Mutating a minibinder against dephospho-CoA kinase

The target is dephospho-CoA kinase from Fusobacterium nucleatum subsp. nucleatum: MSIMIIGLTGGIASGKSTVSKYLAEKGFKVYDADKIAKDISEKKSVQEEIISTFGNKILDKNGNIDRKKLKEIVFENKEKLEKLNGIIHPKVINFYKELKEKKTDKVIIFDVPLLFESGIDKFCDKILVVISDYEVQLNRIIERDKINRELAEKIIKSQLSNEERIKKADVVIENNSNLEDLFKKVERFCETI

The starting binder has 86 residues: MIKIKVSKEDAKKIQDFLSILVYPGRPINLGGDMKVFVVNFEGKELVAFYDGEEEELDLFSYDEDDEEAMKALRSLYERLLRILRQ

Backbone model:
């Protein structure tokens, strides 16, 4: 059965970005959550709503949002930062909702690191989770980010556990070995969609 | 407030590290290559404002009178400097 929307997520240092890049190279349309948030924040309508909310005091002489003045809004207090995010975040969520409502026979990928926490999983027809064993994740974080074990453990434990991710997933890809093994698992997944 | 110069070459390293610290939240993308990271570091809520055009990262806490928050802020700063030396 064809799957319209696949949510892709994974824990820190699980290899989700490698899977995402591979799927894009195979020709799947991949929507990257960070890029979408950036593109939406840059839309004229969003900029106008920010201006309407904070007033002309945040504008430069050309009528554009002044970067320094916007930064000052963020520095003033947490409530103003939350107000700013309250404009942007719902627009990001609505983007995913609108894609779900479109009729298409295409398979598309939502690449979302915090898929379940954001609620974007509700717009997905299938959920693909990339996991790595705890010690594999830990070693990758320590090596990549040059942090001590205690901090790395706190970071991993602050996220959903592998058990929690597996429970919520339709498909699980384990990345504990090399790239060749990982890509074989991804290819097998691609044959089912 | 602590200001750090972050070149475009180092921008990804720094943002990746900060993104680890924001979980379960996420960075707030303001457009124009600006992001805000609200992090929990050493038990304190700290804020990092990244501005890619100015090649600058600003670190601060809304609780500037909290001595433990200021210690955490200095510790985060020192960790970020270590990452930049890599």
């Amino acid at each position: 059965m064809s799957i319209m929307i696949i949510g892709l997520t994974g824990g820190i240092a699980s290899g989700k970005s490698t899977v995402s890049k591979y799927l894009a190279e195979k020709g799947f349309k991949v929507y990257d959550a960070d890029k979408i948030a950036k593109d939406i924040s840059e839309k004229k309508s969003v900029q106008e709503e920010i201006i309407s909310t904070f007033g002309n005091k945040i504008l430069d002489k050309n009528g554009n949002i002044d970067r320094k003045k916007l930064k000052e809004i963020v520095f003033e207090n947490k409530e103003k930062l939350e107000k700013l995010n309250g404009i942007i975040h719902p627009k990001v969520i609505n983007f995913y909702k609108e894609l779900k409502e479109k009729k298409t026979d295409k398979v598309i990928i939502f690449d979302v690191p915090l898929l379940f926490e954001s609620g974007i999983d509700k717009f997905c027809d299938k959920i693909l989770v990339v996991i790595s064993d705890y010690e594999v994740q830990l070693n990758r974080i320590i090596e990549r980010d040059k942090i001590n074990r205690e901090l790395a453990e706190k970071i991993i434990k602050s996220q959903l556990s592998n058990e929690e991710r597996i429970k919520k997933a339709d498909v699980v890809i384990e990345n504990n070995s090399n790239l060749e093994d990982l890509f074989k698992k991804v290819e097998r997944f691609c044959e089912t969609i | 407030m602590i200001k750090i110069k972050v070149s475009k070459e180092d921008a990804k390293k720094i943002q990746d590290f900060l993104s680890i610290l924001v979980y379960p939240g996420r960075p707030i993308n303001l457009g124009g290559d600006m992001k805000v990271f609200v992090v929990n570091f050493e038990g304190k809520e700290l804020v990092a404002f990244y501005d890619g055009e100015e090649e600058e990262l600003d670190l601060f806490s809304y609780d500037e009178d909290d001595e433990e928050a200021m210690k955490a802020l200095r510790s985060l700063y020192e960790r970020l400097l270590r990452i930049l030396r890599q």

The target's site is mostly helical. One part mixes hydrophobic L70, V74, F75, L81 and L84 with basic R67, K71 and K78. Other parts include D34 to E42, L114 and E117, and a hydrophobic group of I12, I141, I147, L151 and I155.

All structures and outcomes here come from computer prediction, with nothing measured in an assay. Each variant is built on and compared with the template, the best design so far. Mutated residues belong to the binder, and their contact partners to the target.

Q: Loop residue Y23 lies against target L114, E117, S158 and Q159, hydrogen-bonding to E117 and the L160 backbone. G32, also in a loop, makes backbone hydrogen bonds to E42 and R67. What do Y23→F and G32→N do?

A: Predicted binding is about the same, so the template stays. F23 keeps the packing without the hydrogen bonds, and N32 keeps the backbone bonds. The tyrosine hydroxyl seems dispensable.

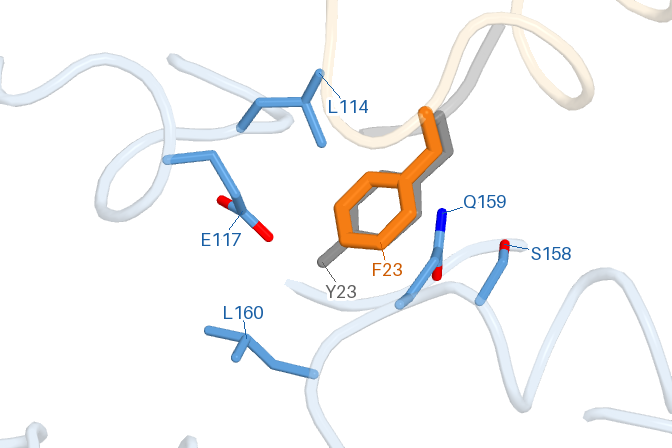
Y23→F is shown with target L114, E117 and Q159, with the old side chain gray, the new orange and target residues blue. Throughout, dashed lines are the polar contacts of just the one model drawn; the description keeps to bonds found in a majority of the models.

Q: I20, in helix 1, touches target I12 and I155, while F49, in strand 4, touches K71 and V74. How do I20→M and F49→W fare?

A: The variant comes out ahead in the prediction and becomes the template. Both keep their partners, with M20 adding D145 and W49 adding L70 and F75. Fuller packing probably helps, though either mutation could be responsible.

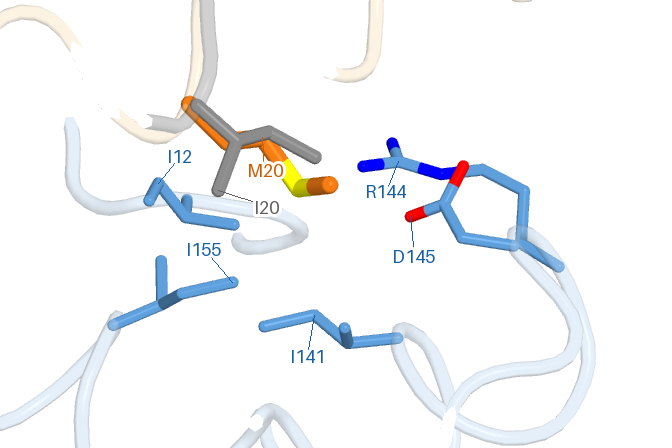
I20→M is shown with target I12, D145 and I155.

Q: G32 bonds through its backbone to target E42 and R67, and R79, in helix 2, rests against L151. What about G32→N with R79→Q?

A: The pair is expected to help slightly and is carried forward. N32 keeps the same bonds, while Q79 only grazes K146, I147 and L151. These contacts do not explain the gain.

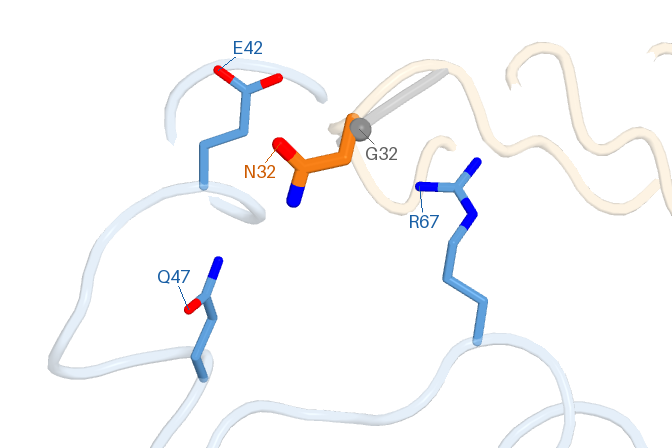
G32→N is shown with target E42, Q47 and R67.

Q: Y23 sits by target L114 and E117, and D58, in strand 5, forms a salt bridge with K71. What follows from Y23→I and D58→S?

A: The prediction hardly moves, and the template stands. I23 has no lasting contact, while S58 hydrogen-bonds to K71 and touches F75. Binder P24 now meets target L114, perhaps compensating.

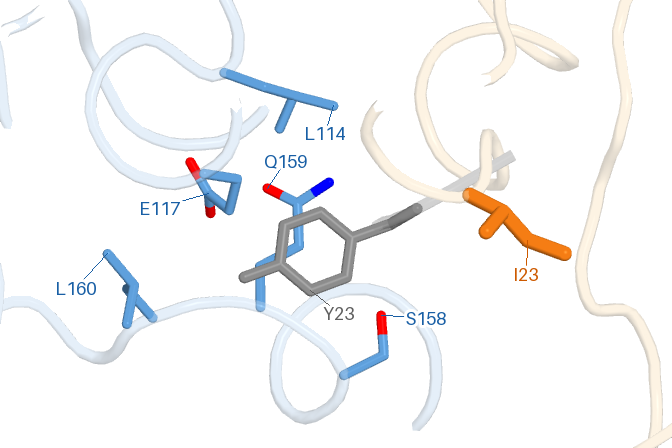
Y23→I is shown with target L114, E117 and S158.

Q: F17, in helix 1, lies against target I147 and L151, and terminal Q86 against K146. What happens with F17→M and Q86→D?

A: The variant is predicted to bind more weakly and is dropped. Both new residues only brush those partners. Losing the aromatic ring's hydrophobic cover may matter, but its effect is not isolated.

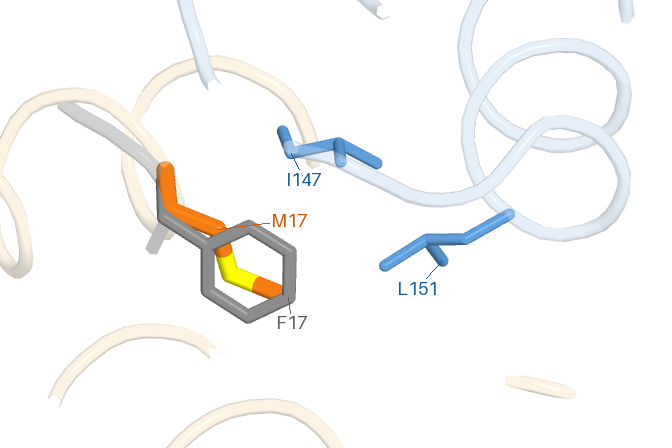
F17→M is shown with target I147 and L151.

Q: Y23 hydrogen-bonds to target E117 and L160, and loop residue R26 to H89. How does Y23→F with R26→G compare?

A: It is roughly level in the prediction and is not kept. F23 just grazes S158, and G26 grazes L114, suggesting that this loop's original contacts contribute little.

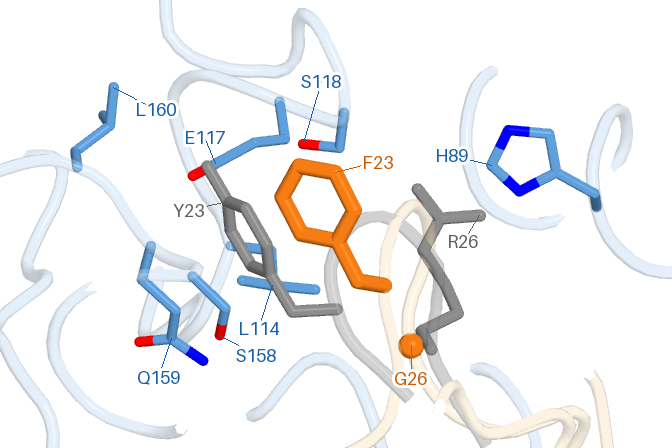
Y23→F and R26→G are shown with target H89, L114 and E117.

Q: Loop residue Y62 hydrogen-bonds to the target's V74 backbone and touches F75, N77, K78 and L81. What if Y62→D accompanies Y23→M, replacing the tyrosine beside target E117?

A: This is predicted to impair binding, so the template stays. D62 contacts only K78, forming a salt bridge, and M23 touches S158. Since other Y23 replacements are tolerated, losing Y62's broad contact is the likelier cause.

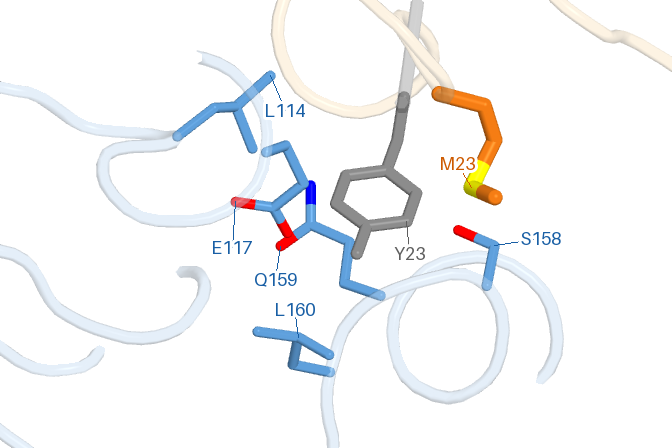
Y23→M is shown with target L114, E117 and S158.

Q: N29, in strand 2, hydrogen-bonds to target D34 and S41 and touches A37 and K38. V47, in strand 4, meets L81. What do N29→Q and V47→I do?

A: They are expected to hurt and are discarded. Q29 keeps the packing but loses the hydrogen bonds, and I47 scarcely reaches L81. An extra carbon may spoil the fit at either position.

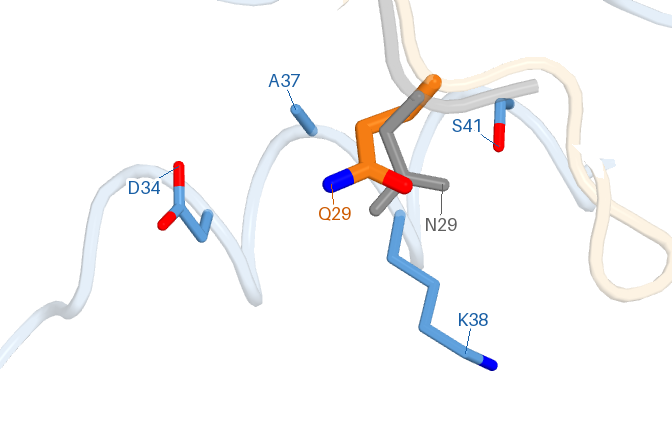
N29→Q is shown with target D34, A37, K38 and S41.

Q: L30, in strand 2, contacts target L84, and M34, in strand 3, contacts R67. What about L30→R with M34→Y?

A: The variant comes out far behind in the prediction and is dropped. R30 leaves L84 for K38 and a salt bridge with target D34, while binder Y34 adds L70. A charge probably suits the leucine's hydrophobic spot poorly, though the ring at 34 may also cost something.

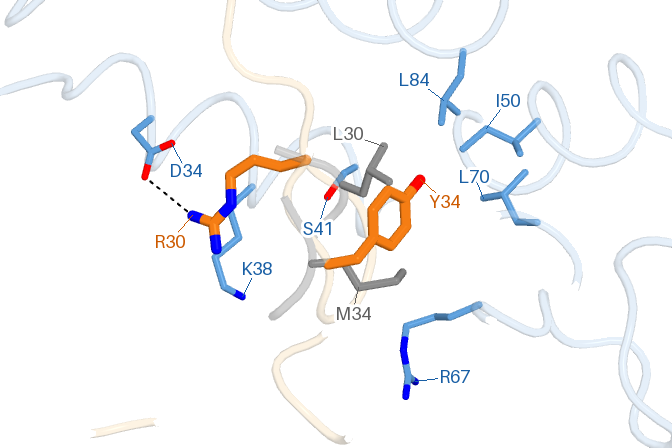
L30→R and M34→Y are shown with target D34, R67, L70 and L84.

Q: M20 nestles among target I12, I141, D145 and I155, while Y62 spans V74 to L81. How do M20→Y and Y62→Q fare?

A: Weaker binding is predicted, and neither is kept. Y20 hydrogen-bonds to R144 and D145 but loses I141 and I155. Q62 keeps the V74 bond but loses F75 and N77. The new hydrogen bonds apparently cannot repay the lost packing.

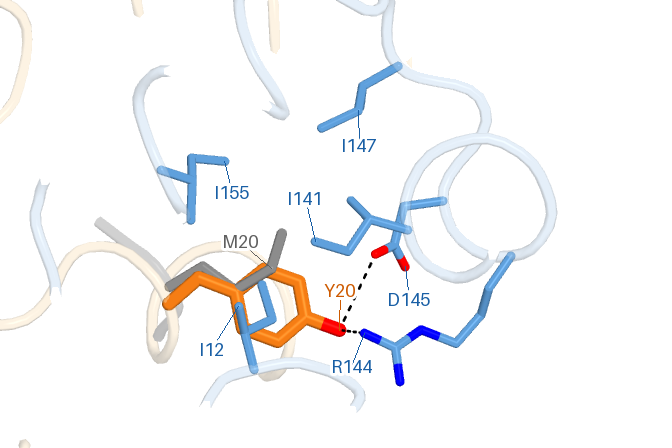
M20→Y is shown with target I141, R144, D145 and I155.

Q: Y23 contacts the target around E117, and N32 bonds to E42 and R67. What happens with Y23→I and N32→G?

A: The pair falls behind in the prediction, leaving the template unchanged. I23 loses steady contact, while G32 keeps the backbone bonds. Y23→I was tolerated earlier, which hints at the glycine and its flexibility, but that variant also carried D58→S.

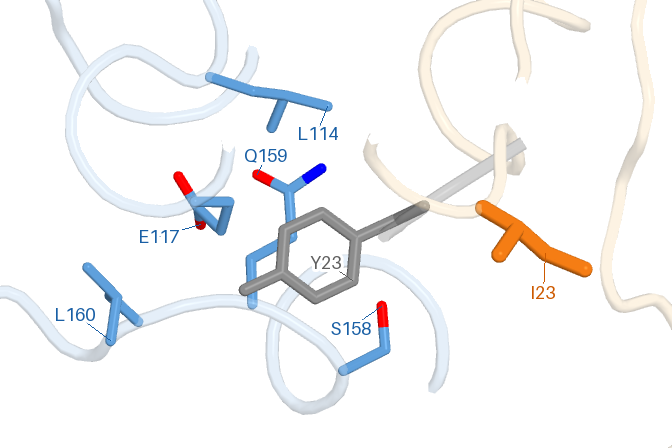
Y23→I is shown with target L114, E117 and Q159.

Q: V47 and Y62 both touch target L81, and Y62 bonds to the V74 backbone. What follows from V47→Y and Y62→W?

A: They are expected to hurt slightly and are set aside. Both retain their packing partners, and W62 bonds to the F75 backbone instead. The extra bulk seems to buy nothing here.

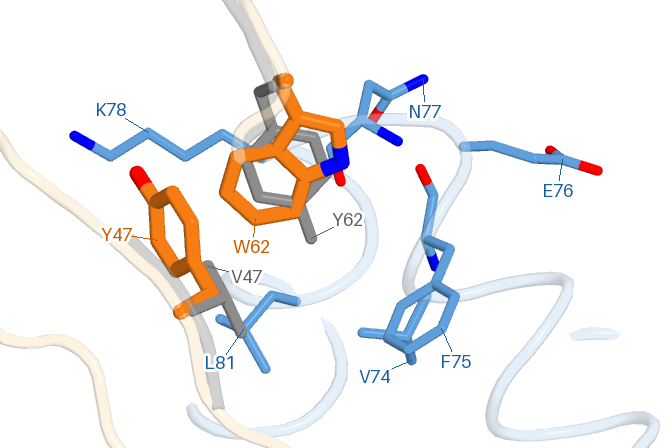
Y62→W and V47→Y are shown with target V74, F75 and L81.

Q: Y23 hydrogen-bonds to target E117, and F41, in strand 3, touches L151. What do Y23→D and F41→Y do?

A: Predicted binding is essentially unchanged, as is the template. Y41 keeps L151, and D23 only skims L114, again suggesting that position 23 contributes little.

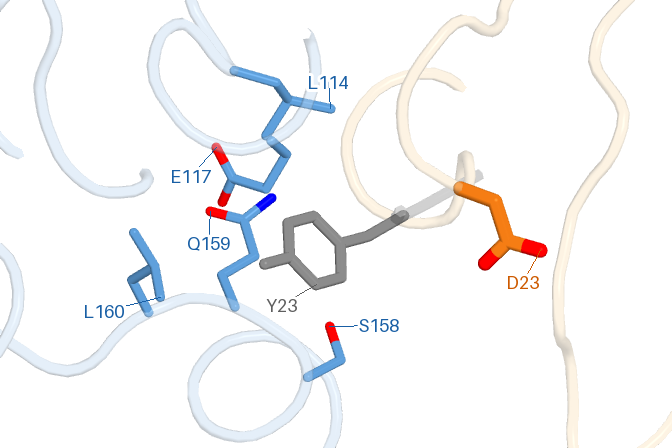
Y23→D is shown with target L114, E117 and S158.

Q: Loop residue E53 forms a salt bridge with target R67, as D58 does with K71. What about E53→R with D58→I?

A: The prediction is about even, so the template stays. R53 sits near the like-charged R67, and I58 touches F75. Binder D51 gains a salt bridge to target K71, which may offset the losses.

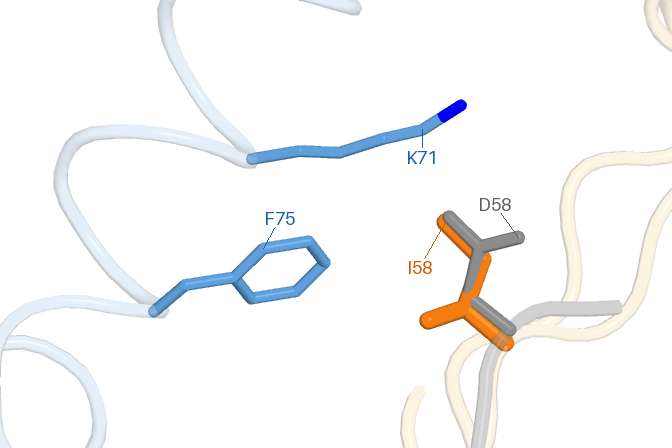
D58→I is shown with target K71 and F75.

Q: N29 bonds to target D34 and S41, and binder M34 rests against R67. How do N29→Q and M34→W fare?

A: They are predicted to impair binding and are dropped. W34 adds I65 and L70, but Q29 again loses its hydrogen bonds. The repeat points toward N29→Q, although it is never tested alone.

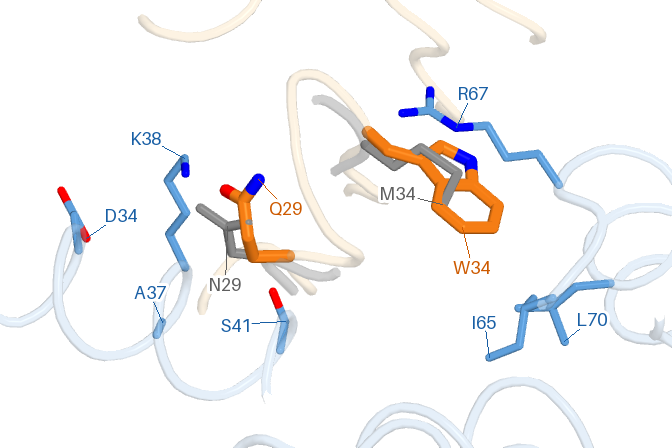
N29→Q and M34→W are shown with target D34, S41, R67 and L70.

Q: Loop residue G25 grazes target L114, and F60, in strand 5, touches F75. What happens with G25→N and F60→W?

A: The variant is predicted to bind more tightly and becomes the template. N25 still only grazes L114, whereas W60 covers K71, V74 and F75. The larger ring is the likelier contributor, since it can cover both hydrophobic side chains and lysine's carbon chain.

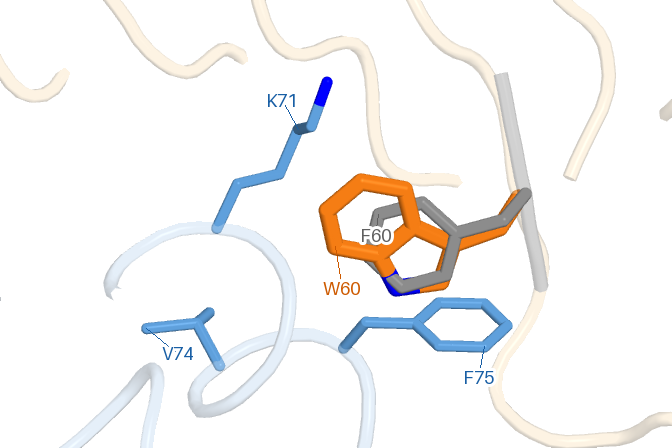
F60→W is shown with target K71, V74 and F75.

Q: Y23 still lies by target L114 and E117, and N32 bonds to E42 and R67. What do Y23→M and N32→K do?

A: They make little predicted difference and are not kept. M23 only brushes L114, while binder P24 picks up L114 and E117. K32 retains the bonds, presumably because they use its backbone.

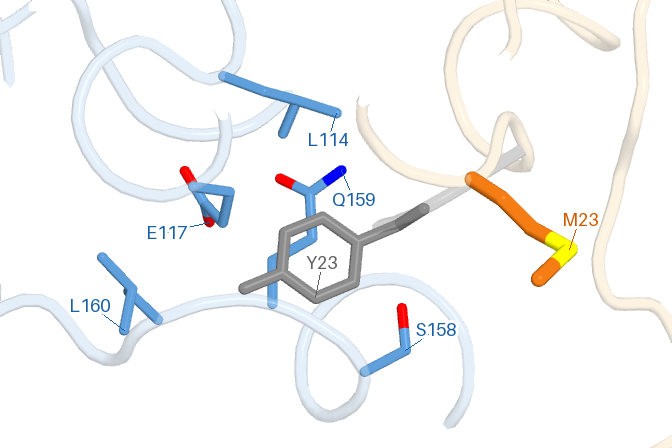
Y23→M is shown with target L114, E117 and Q159.

The best design carries I20→M, G25→N, G32→N, F49→W, F60→W and R79→Q, and comes out far ahead of the start in the prediction, with a confidently modelled interface: MIKIKVSKEDAKKIQDFLSMLVYPNRPINLGNDMKVFVVNFEGKELVAWYDGEEEELDLWSYDEDDEEAMKALRSLYEQLLRILRQ

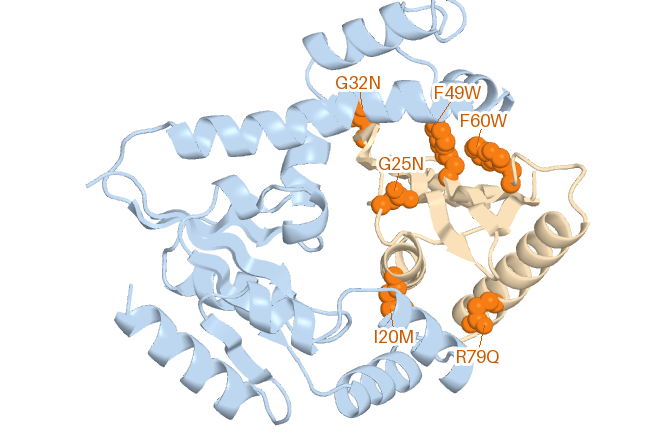
The final complex is shown with the target pale blue, the binder pale orange and the mutated side chains as orange spheres.

The predictions favor broad hydrophobic packing, though paired mutations leave individual credit uncertain. Tryptophans at binder positions 49 and 60 suit the target surface around K71, V74 and F75. Flexible M20 fits among the target's isoleucines, and aromatic F17 covers target I147 and L151. The predictions also favor keeping the binder's hydrophobic L30, the short hydrogen-bonding amide of N29, and Y62, which combines packing with a bond to the target backbone.

Binder position 23 tolerates varied side chains despite its contacts, and 26, 53 and 58 also appear forgiving. The predictions argue against charge at 30, a longer amide at 29, and trading packing for polar contacts at 20 or 62. More tentatively, they disfavor rings at 34, extra bulk at 47 and glycine at 32.